# Editing a minibinder against a Lacticaseibacillus YafQ family toxin

The surface this binder covers is mostly helical, with a short stretch of strand at one edge, and it mixes hydrophobic, polar and charged side chains. It belongs to a YafQ family toxin from a type II toxin-antitoxin system of Lacticaseibacillus. The binder is a 92-residue helical protein that meets it mainly through helix 2.

Target sequence: MLRINPFKIFVRDYKRCQKKHWTIDELDYVIQLIQEDCHEEELIKKYDDHQLQGKKWDHARDLHVVGGKSGDWLLIYQIIRPQNRVDLLRTGTHDELFGKK

Starting binder: MEEEEDIEELFEEFLNAFIEVKEKEKERLSKEEKEKFDRKERREQIRFIIDLAAVQDDLEDPEFREKFRKLAKENPEEFVKEFEKEVKKKLQ

Computed backbone of the complex, before any changes:
């Protein structure tokens, strides 16, 4: 099982999702699937898990917590395999994470 | 002798205390209820790890750290109650 390393900014994002009354249990479940490191097919098919594009993203991945390809609730994470670790980077809407500001 | 403050070791101690409390809650359940409980507990462990990250800076204070380390070893149920109070303050 991978060690979970939440970034401080992810913790802030997570709290914001809780305050918006989003289904945080689904986010916790998806993180569990990532931690177990044996659910790649489910992550891809149900959650639209894929490699995030961009020069600044060191093999970060993007998935949709609800709604599949049509969903707007993202989880951004990365797996650091030499250290058996998953870093939780960001979560929230596309605009919250990638908006102009 | 080298004295080392290993945050990963501290987090593991706290997580183990949390798991101990949850496993005691599980003991009275039927087989079907235990399977549902296990799925929920795994999600609760994820949330607890996120809560640990939320108070990581507070754990640099030796008095705060040693209070909770002692609670985790000696009274895991009280540890969980007191820890949840501190997390609530941080997330409010």
């Amino acid at each position: 099982m991978l060690r979970i390393n939440p970034f401080k900014i992810f913790v802030r994002d997570y709290k914001r999702c809780q305050k918006k009354h989003w289904t945080i249990d689904e986010l916790d479940y998806v993180i569990q699937l990532i931690q177990e490191d044996c659910h790649e097919e489910e992550l891809i098919k149900k959650y639209d898990d894929h490699q995030l594009q961009g020069k600044k993203w060191d093999h970060a991945r993007d998935l949709h917590v609800v709604g599949g390809k049509s969903g707007d609730w993202l989880l951004i994470y990365q797996i650091i395999r030499p250290q058996n670790r998953v870093d939780l980077l960001r979560t929230g809407t596309h605009d919250e994470l990638f908006g102009k500001k | 002798m080298e004295e080392e403050e290993d945050i990963e070791e501290l987090f593991e101690e706290f997580l183990n205390a949390f798991i101990e409390v949850k496993e005691k809650e599980k003991e009275r359940l039927s087989k079907e209820e235990k399977e549902k409980f296990d799925r929920k507990e795994r999600r609760e462990q994820i949330r607890f790890i996120i809560d640990l990250a939320a108070v990581q800076d507070d754990l640099e204070d030796p008095e705060f750290r040693e209070k909770f380390r002692k609670l985790a070893k000696e009274n895991p149920e009280e540890f969980v109650k007191e820890f949840e109070k501190e997390v609530k303050k941080k997330l409010q």

All structures here are predictions, and all changes in binding are computed from them rather than measured. Each step edits the best design so far, the incumbent, and is compared with it. Edited residues always belong to the binder.

## 1. Arg39→Glu/Leu91→Met

Arg39 only grazes target Gln32, while Leu91, on helix 4, rests against target Lys15. The pair of edits is predicted to improve binding, and both are carried forward.

Glu39 makes no lasting contact, but Met91 reaches target Val11 and Tyr14 as well as Lys15. Its longer, flexible side chain may fit this helix better, although only the Lys15 contact persists in later models and neither edit is tested alone.

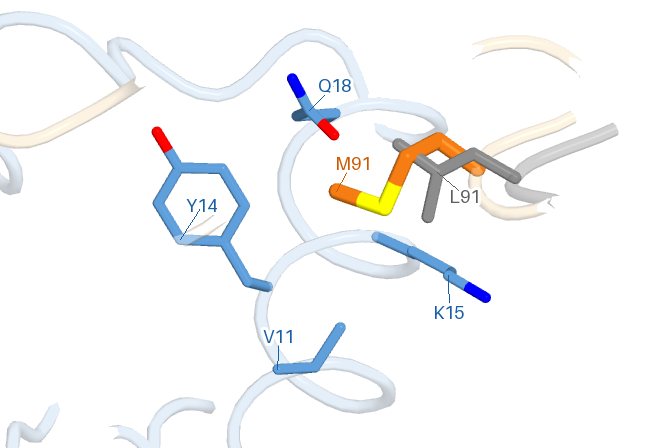
Leu91→Met, with the old side chain in gray, the new one in orange, and target Val11, Tyr14, Lys15 and Gln18 in blue. Each close-up shows one of several predicted models, with close polar atoms joined by dashes; the text counts only contacts that most of the models share.

## 2. Ile46→Tyr/Ile49→Leu

On helix 2, Ile46 lies against target Asp28, Ile31 and Gln32, and Ile49 covers Ile4 and Pro6 on the target's strand. The predicted effect is strongly negative, so the incumbent stays.

The variant cannot be placed reliably on the target, leaving no new contacts to read. A tyrosine ring may simply be too large for this site, and leucine's different branching could add to the mismatch.

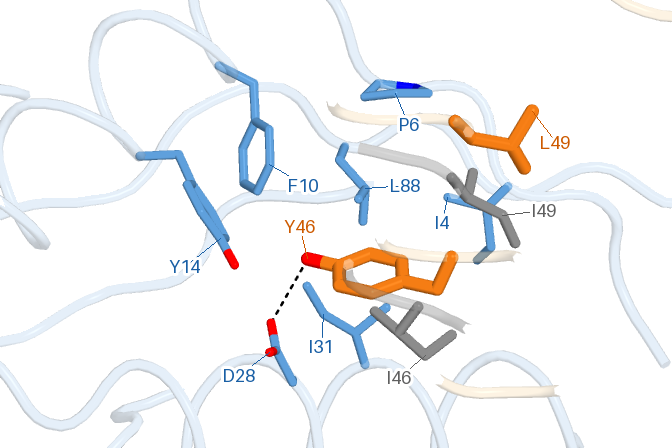
Ile46→Tyr/Ile49→Leu among target Ile4, Pro6, Phe10, Tyr14, Asp28 and Ile31.

## 3. Ile46→Val/Asp51→Tyr

Ile46 loses one carbon at its site on target Asp28, Ile31 and Gln32, and Asp51, which has no regular partner, becomes aromatic. This combination is computed to be favorable and becomes the incumbent.

Val46 keeps the same neighbors, and Tyr51 forms a hydrogen bond to target Gln18. Tyrosine's longer reach is a plausible source of the gain, though the smaller valine may also contribute.

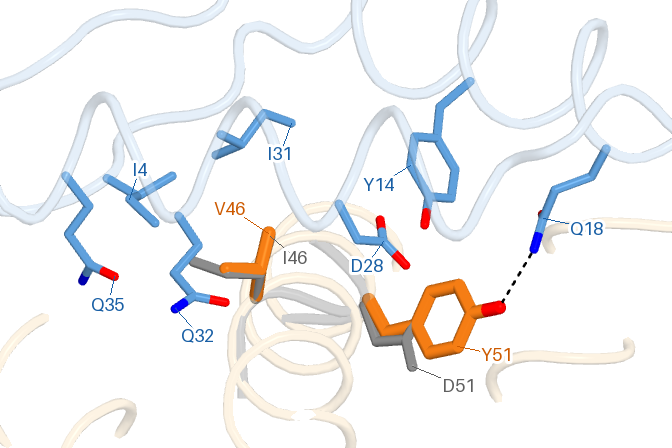
Ile46→Val/Asp51→Tyr with target residues including Gln18, Asp28, Ile31 and Gln32.

## 4. Glu8→Lys/Val46→Ala

Glu8, on helix 1, forms a salt bridge with target Arg3, and Val46 sits on target Asp28, Ile31 and Gln32. These edits are expected to hurt considerably and are dropped.

Lys8 finds no stable partner, and Ala46 only brushes Asp28 and Ile31. The charge reversal probably turns attraction into repulsion, while a lone methyl group seems too small to fill the space valine leaves.

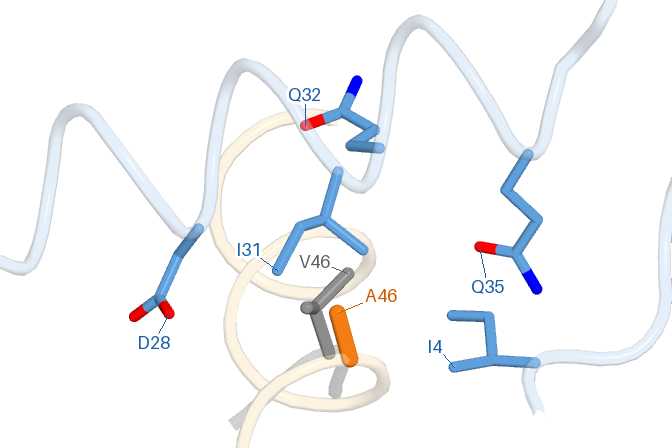
Val46→Ala facing target Ile4, Asp28, Ile31, Gln32 and Gln35.

## 5. Glu23→Lys/Arg42→Lys

Glu23, on helix 1, has no sustained contact with the target, whereas Arg42, on helix 2, leans on target Gln32. The edits are predicted to be tolerated, with essentially no change, and the incumbent is retained.

Lys23 is likewise unengaged, and Lys42 still meets Gln32. One long, positively charged side chain can apparently stand in for another here.

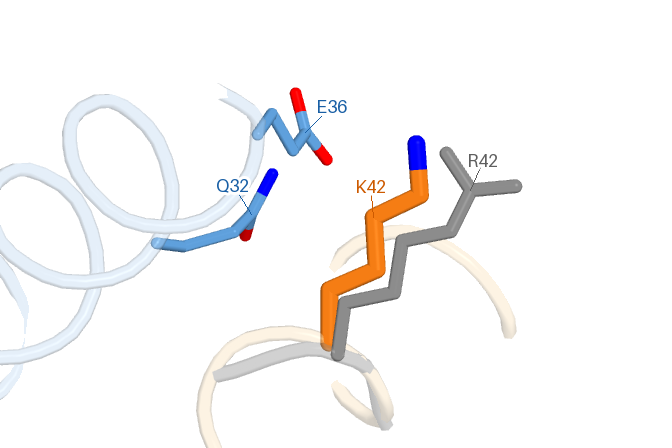
Arg42→Lys beside target Gln32 and Glu36.

## 6. Arg47→Gly/Ile49→Gln

Arg47, on helix 2, hydrogen-bonds to target Tyr14 and forms salt bridges with target Asp25 and Asp28. Ile49 covers target Ile4 and Pro6. Replacing both is predicted to impair binding, and neither edit is kept.

Gly47 and Gln49 make only glancing contacts. Binder Arg43 also loses target Asp28, although binder Gln92 gains a backbone hydrogen bond to target Lys19. The likely costs are the missing charge pairing and a polar amide over a hydrophobic patch.

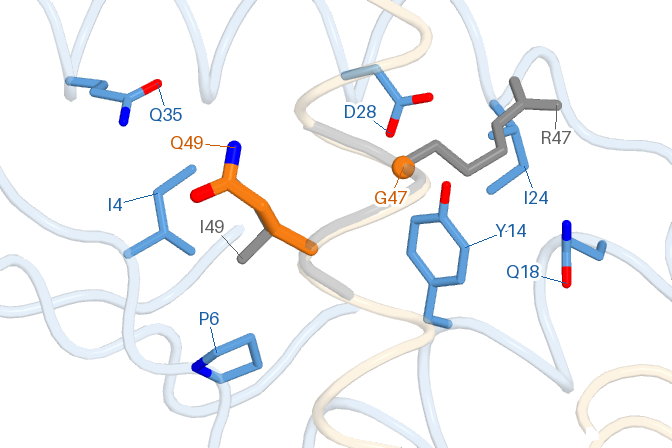
Arg47→Gly/Ile49→Gln near target Ile4, Pro6, Tyr14, Asp28 and Gln35.

## 7. Glu39→Arg/Arg47→Leu/Tyr51→Phe

In the incumbent, Glu39 skims target Gln32, Arg47 engages target Tyr14, Asp25 and Asp28, and Tyr51 bonds to target Gln18. The model computes this set to be highly unfavorable, and it is discarded.

Leu47 touches only Tyr14, while Arg39 and Phe51 have no lasting contacts. Leucine cannot pair with carboxylates and phenylalanine lacks tyrosine's hydroxyl, so lost polar interactions probably explain the drop.

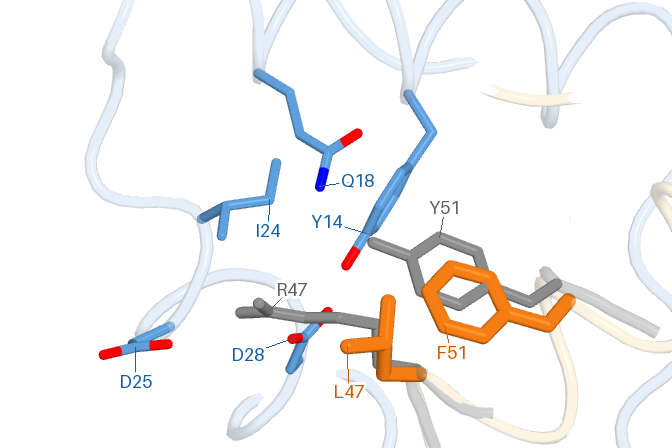
Arg47→Leu/Tyr51→Phe opposite target Tyr14, Gln18, Ile24, Asp25 and Asp28.

## 8. Arg42→Ser/Arg43→His

These helix 2 neighbors lie along the target, Arg42 on its Gln32 and Arg43 on its Asp28 and Tyr29. Shortening them is predicted to be damaging, so both arginines stay.

Ser42 hardly reaches Gln32, and His43 retains only Tyr29. Arginine's length seems useful for covering this surface, and its charge may suit the acidic surroundings.

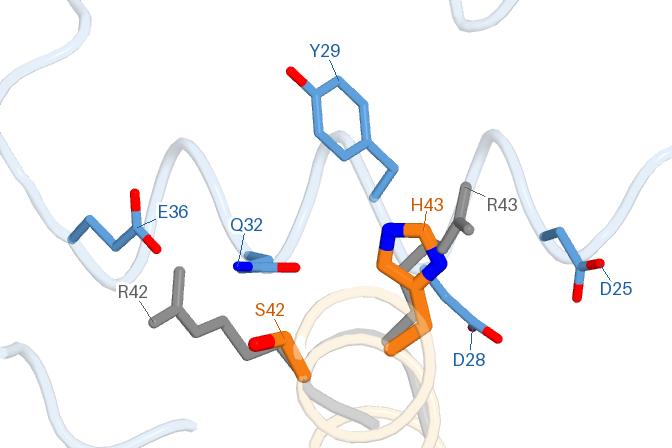
Arg42→Ser/Arg43→His alongside target Asp25, Asp28, Tyr29, Gln32 and Glu36.

## 9. Ile50→Trp/Met91→Asp

Ile50, on helix 2, nestles against target Phe10 and Tyr14, and Met91 lies along target Lys15. Together the edits have a large negative predicted effect and are rejected.

The binder shifts on the target. Trp50 keeps only Tyr14 and Asp91 disengages. Binder Glu8 loses its salt bridge, Arg43 its contact with target Asp28, and Arg47 its hydrogen bond. Such widespread losses suggest that the bulky indole displaces the binder, though the short, charged aspartate may share responsibility.

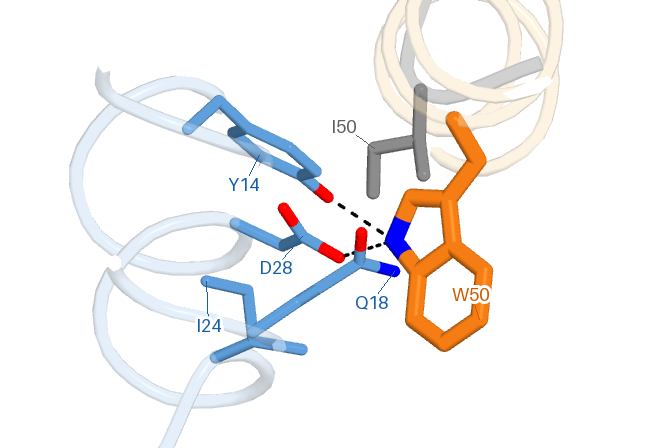
Ile50→Trp with target Tyr14, Gln18, Ile24 and Asp28, the old binder overlaid on the new pose.

## 10. Arg47→Leu/Ile50→Leu

Arg47 links target Tyr14, Asp25 and Asp28, and one helical turn away Ile50 contacts target Phe10 and Tyr14. The double leucine variant is predicted to impair binding severely, leaving the incumbent in place.

No dependable binding arrangement emerges. Arg47→Leu also appears in step 7, which makes the lost charge a likely cause. Whether leucine alone would fit at position 50 is unresolved.

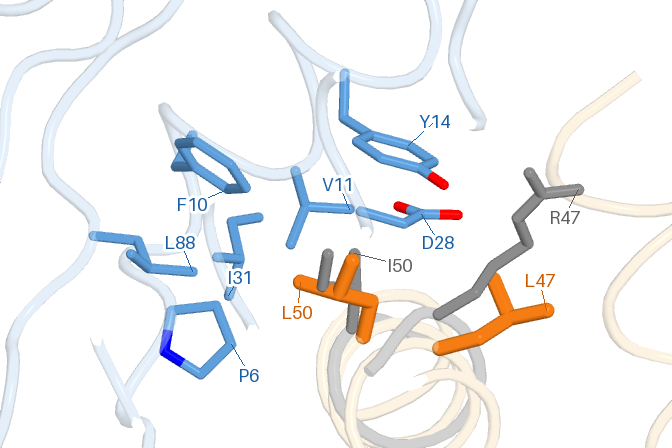
Arg47→Leu/Ile50→Leu with target residues including Phe10, Tyr14, Asp28 and Ile31.

## 11. Glu2→Leu/Asp61→Asn/Lys70→Arg

Glu2 and Asp61 sit in loops and Lys70 in helix 3, none in steady contact with the target. The trio is predicted to be advantageous, and all three edits enter the incumbent.

The new residues do not engage the target either, so contacts do not explain the gain. Removing two negative charges might matter at longer range, but that is conjecture.

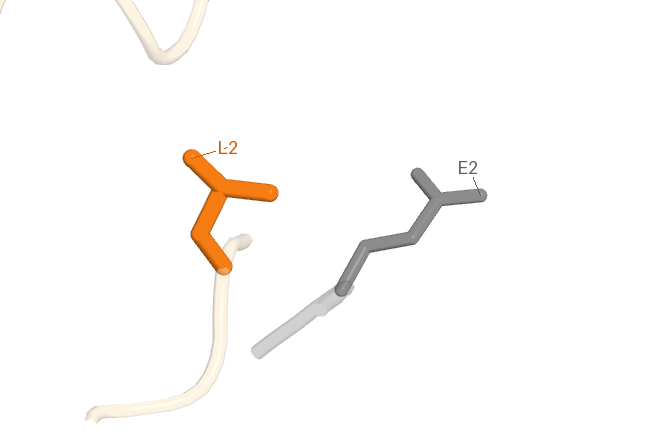
Glu2→Leu, with the old binder overlaid on the new pose and no target residue near enough to draw.

## 12. Asp38→Ser/Glu77→Ser

Asp38 on helix 2 and Glu77 on helix 4 both lack a regular target partner. The predicted effect is neutral, and the edits are not adopted.

Neither serine picks up a contact. Two negative charges disappear here too, which argues against net charge alone as the explanation for step 11.

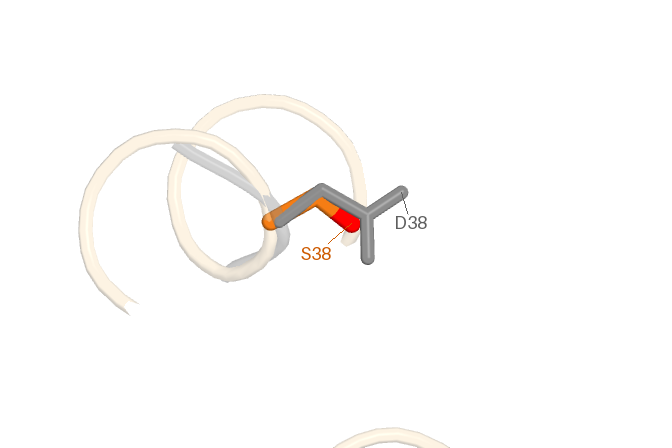
Asp38→Ser, with no target residue close enough to show.

## 13. Arg42→Tyr/Ala53→Met

Arg42 rests on target Gln32, and Ala53, farther along helix 2, sits against target Pro6. This pairing is expected to hurt, so the incumbent stands.

Tyr42 keeps Gln32, and Met53 touches target Val11 in addition to Pro6. The contacts offer no clear reason for the decline. Crowding at position 53 and the loss of charge at 42 are both possible.

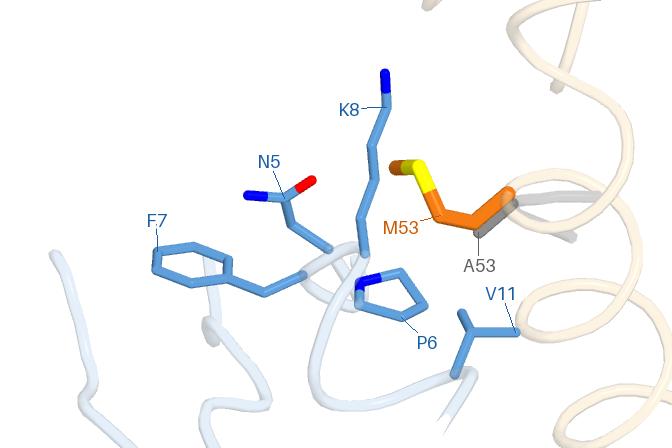
Ala53→Met next to target Asn5, Pro6, Phe7, Lys8 and Val11.

## 14. Ile50→Trp/Asp57→Gln

Ile50 contacts target Phe10 and Tyr14, while Asp57, also on helix 2, forms a salt bridge with target Lys8. The result is computed to be very unfavorable and is set aside.

The binder's position is too uncertain to assign contacts. As in step 9, tryptophan may be too bulky, and a neutral glutamine cannot preserve the salt bridge.

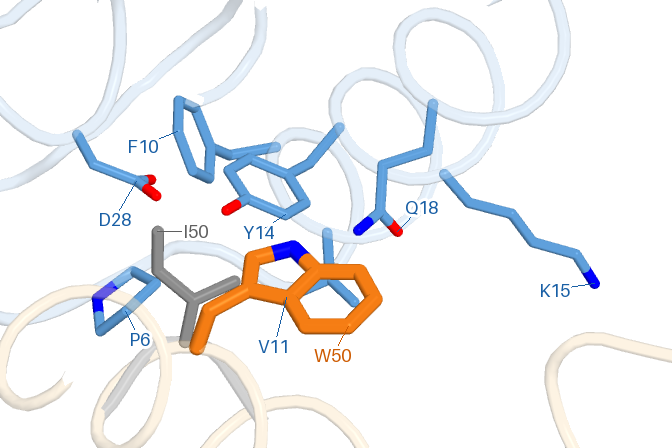
Ile50→Trp near target Pro6, Phe10, Val11 and Tyr14, the variant overlaid on the earlier design's pose.

## 15. Arg42→Gln/Tyr51→Glu/Met91→Leu

Arg42 meets target Gln32, Tyr51 hydrogen-bonds to target Gln18, and Met91 touches target Lys15. Changing all three is predicted to be highly damaging, and none of the edits is carried forward.

Gln42 and Leu91 keep those partners, and binder Val46 gains target Ile4, but Glu51 makes no stable contact. Like aspartate and phenylalanine before it, glutamate misses the Gln18 bond. That loss probably contributes, though the other edits may too.

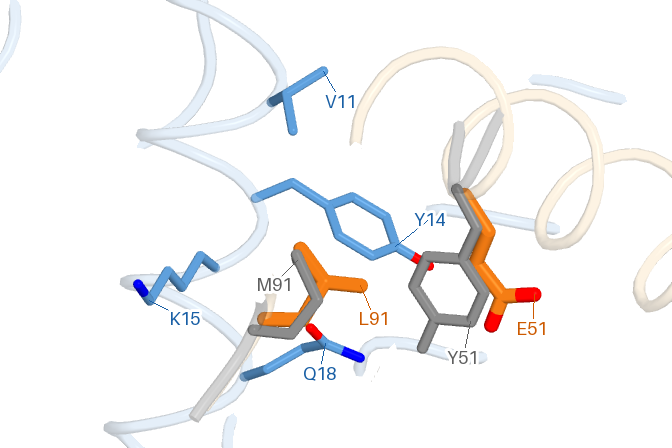
Tyr51→Glu/Met91→Leu around target Val11, Tyr14, Lys15 and Gln18.

## 16. Arg42→Ala/Ala53→Asn

Arg42 lies against target Gln32, and Ala53 against target Pro6. Here the predicted effect is negative, and the incumbent is unchanged.

Both new residues retain those contacts, but binder Ile49 loses Pro6. The larger Asn53 may nudge helix 2 off the strand, consistent with crowding in step 13. Both steps also remove the charge at position 42, however, so the causes cannot be separated.

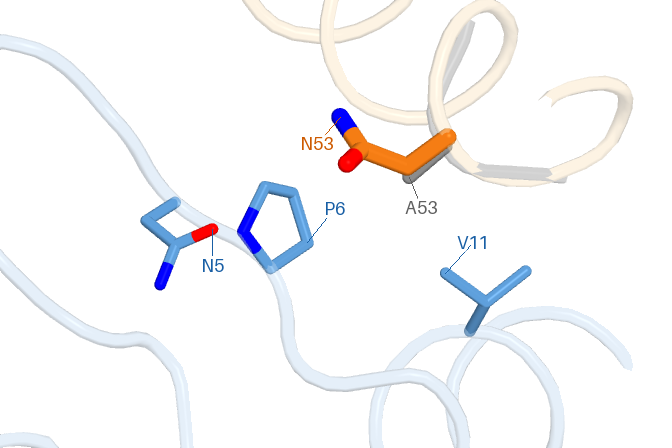
Ala53→Asn beside target Asn5, Pro6 and Val11.

## The resulting design and what this target wants

The best design is the incumbent from step 11, carrying Glu2→Leu/Arg39→Glu/Ile46→Val/Asp51→Tyr/Asp61→Asn/Lys70→Arg/Leu91→Met. Its interface is modelled with confidence, and the combined edits are predicted to improve binding greatly over the start.

Final binder: MLEEEDIEELFEEFLNAFIEVKEKEKERLSKEEKEKFDEKERREQVRFIIYLAAVQDDLENPEFREKFRRLAKENPEEFVKEFEKEVKKKMQ

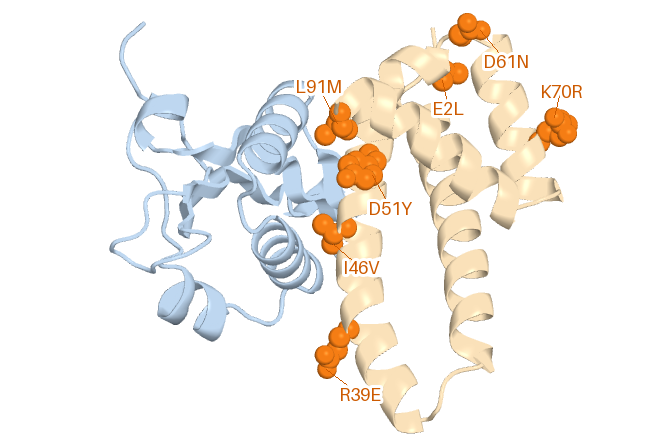
The final complex, with the target in pale blue, the binder in pale orange and side chains that differ from the start as orange spheres.

Because the edits always come in groups, preferences at single positions are inferences. The predictions favor a compact hydrophobic strip on binder helix 2: valine or isoleucine at 46 against target Ile31, isoleucine at 49 over target Ile4 and Pro6, isoleucine at 50 against target Phe10 and Tyr14, and alanine at 53 beside target Pro6.

Around that strip, they favor well-matched polar groups. Binder Arg47 serves target Tyr14, Asp25 and Asp28, Tyr51 reaches target Gln18, and Glu8 and Asp57 pair with target Arg3 and Lys8. Long, positive side chains suit binder positions 42 and 43, and methionine at 91 fits along target Lys15.

The predictions argue against large aromatics at 46 or 50, alanine at 46, larger residues at 53, and polar replacements at 49 or 91. They also disfavor giving up the charges at 8, 47 and 57 or the tyrosine hydroxyl at 51.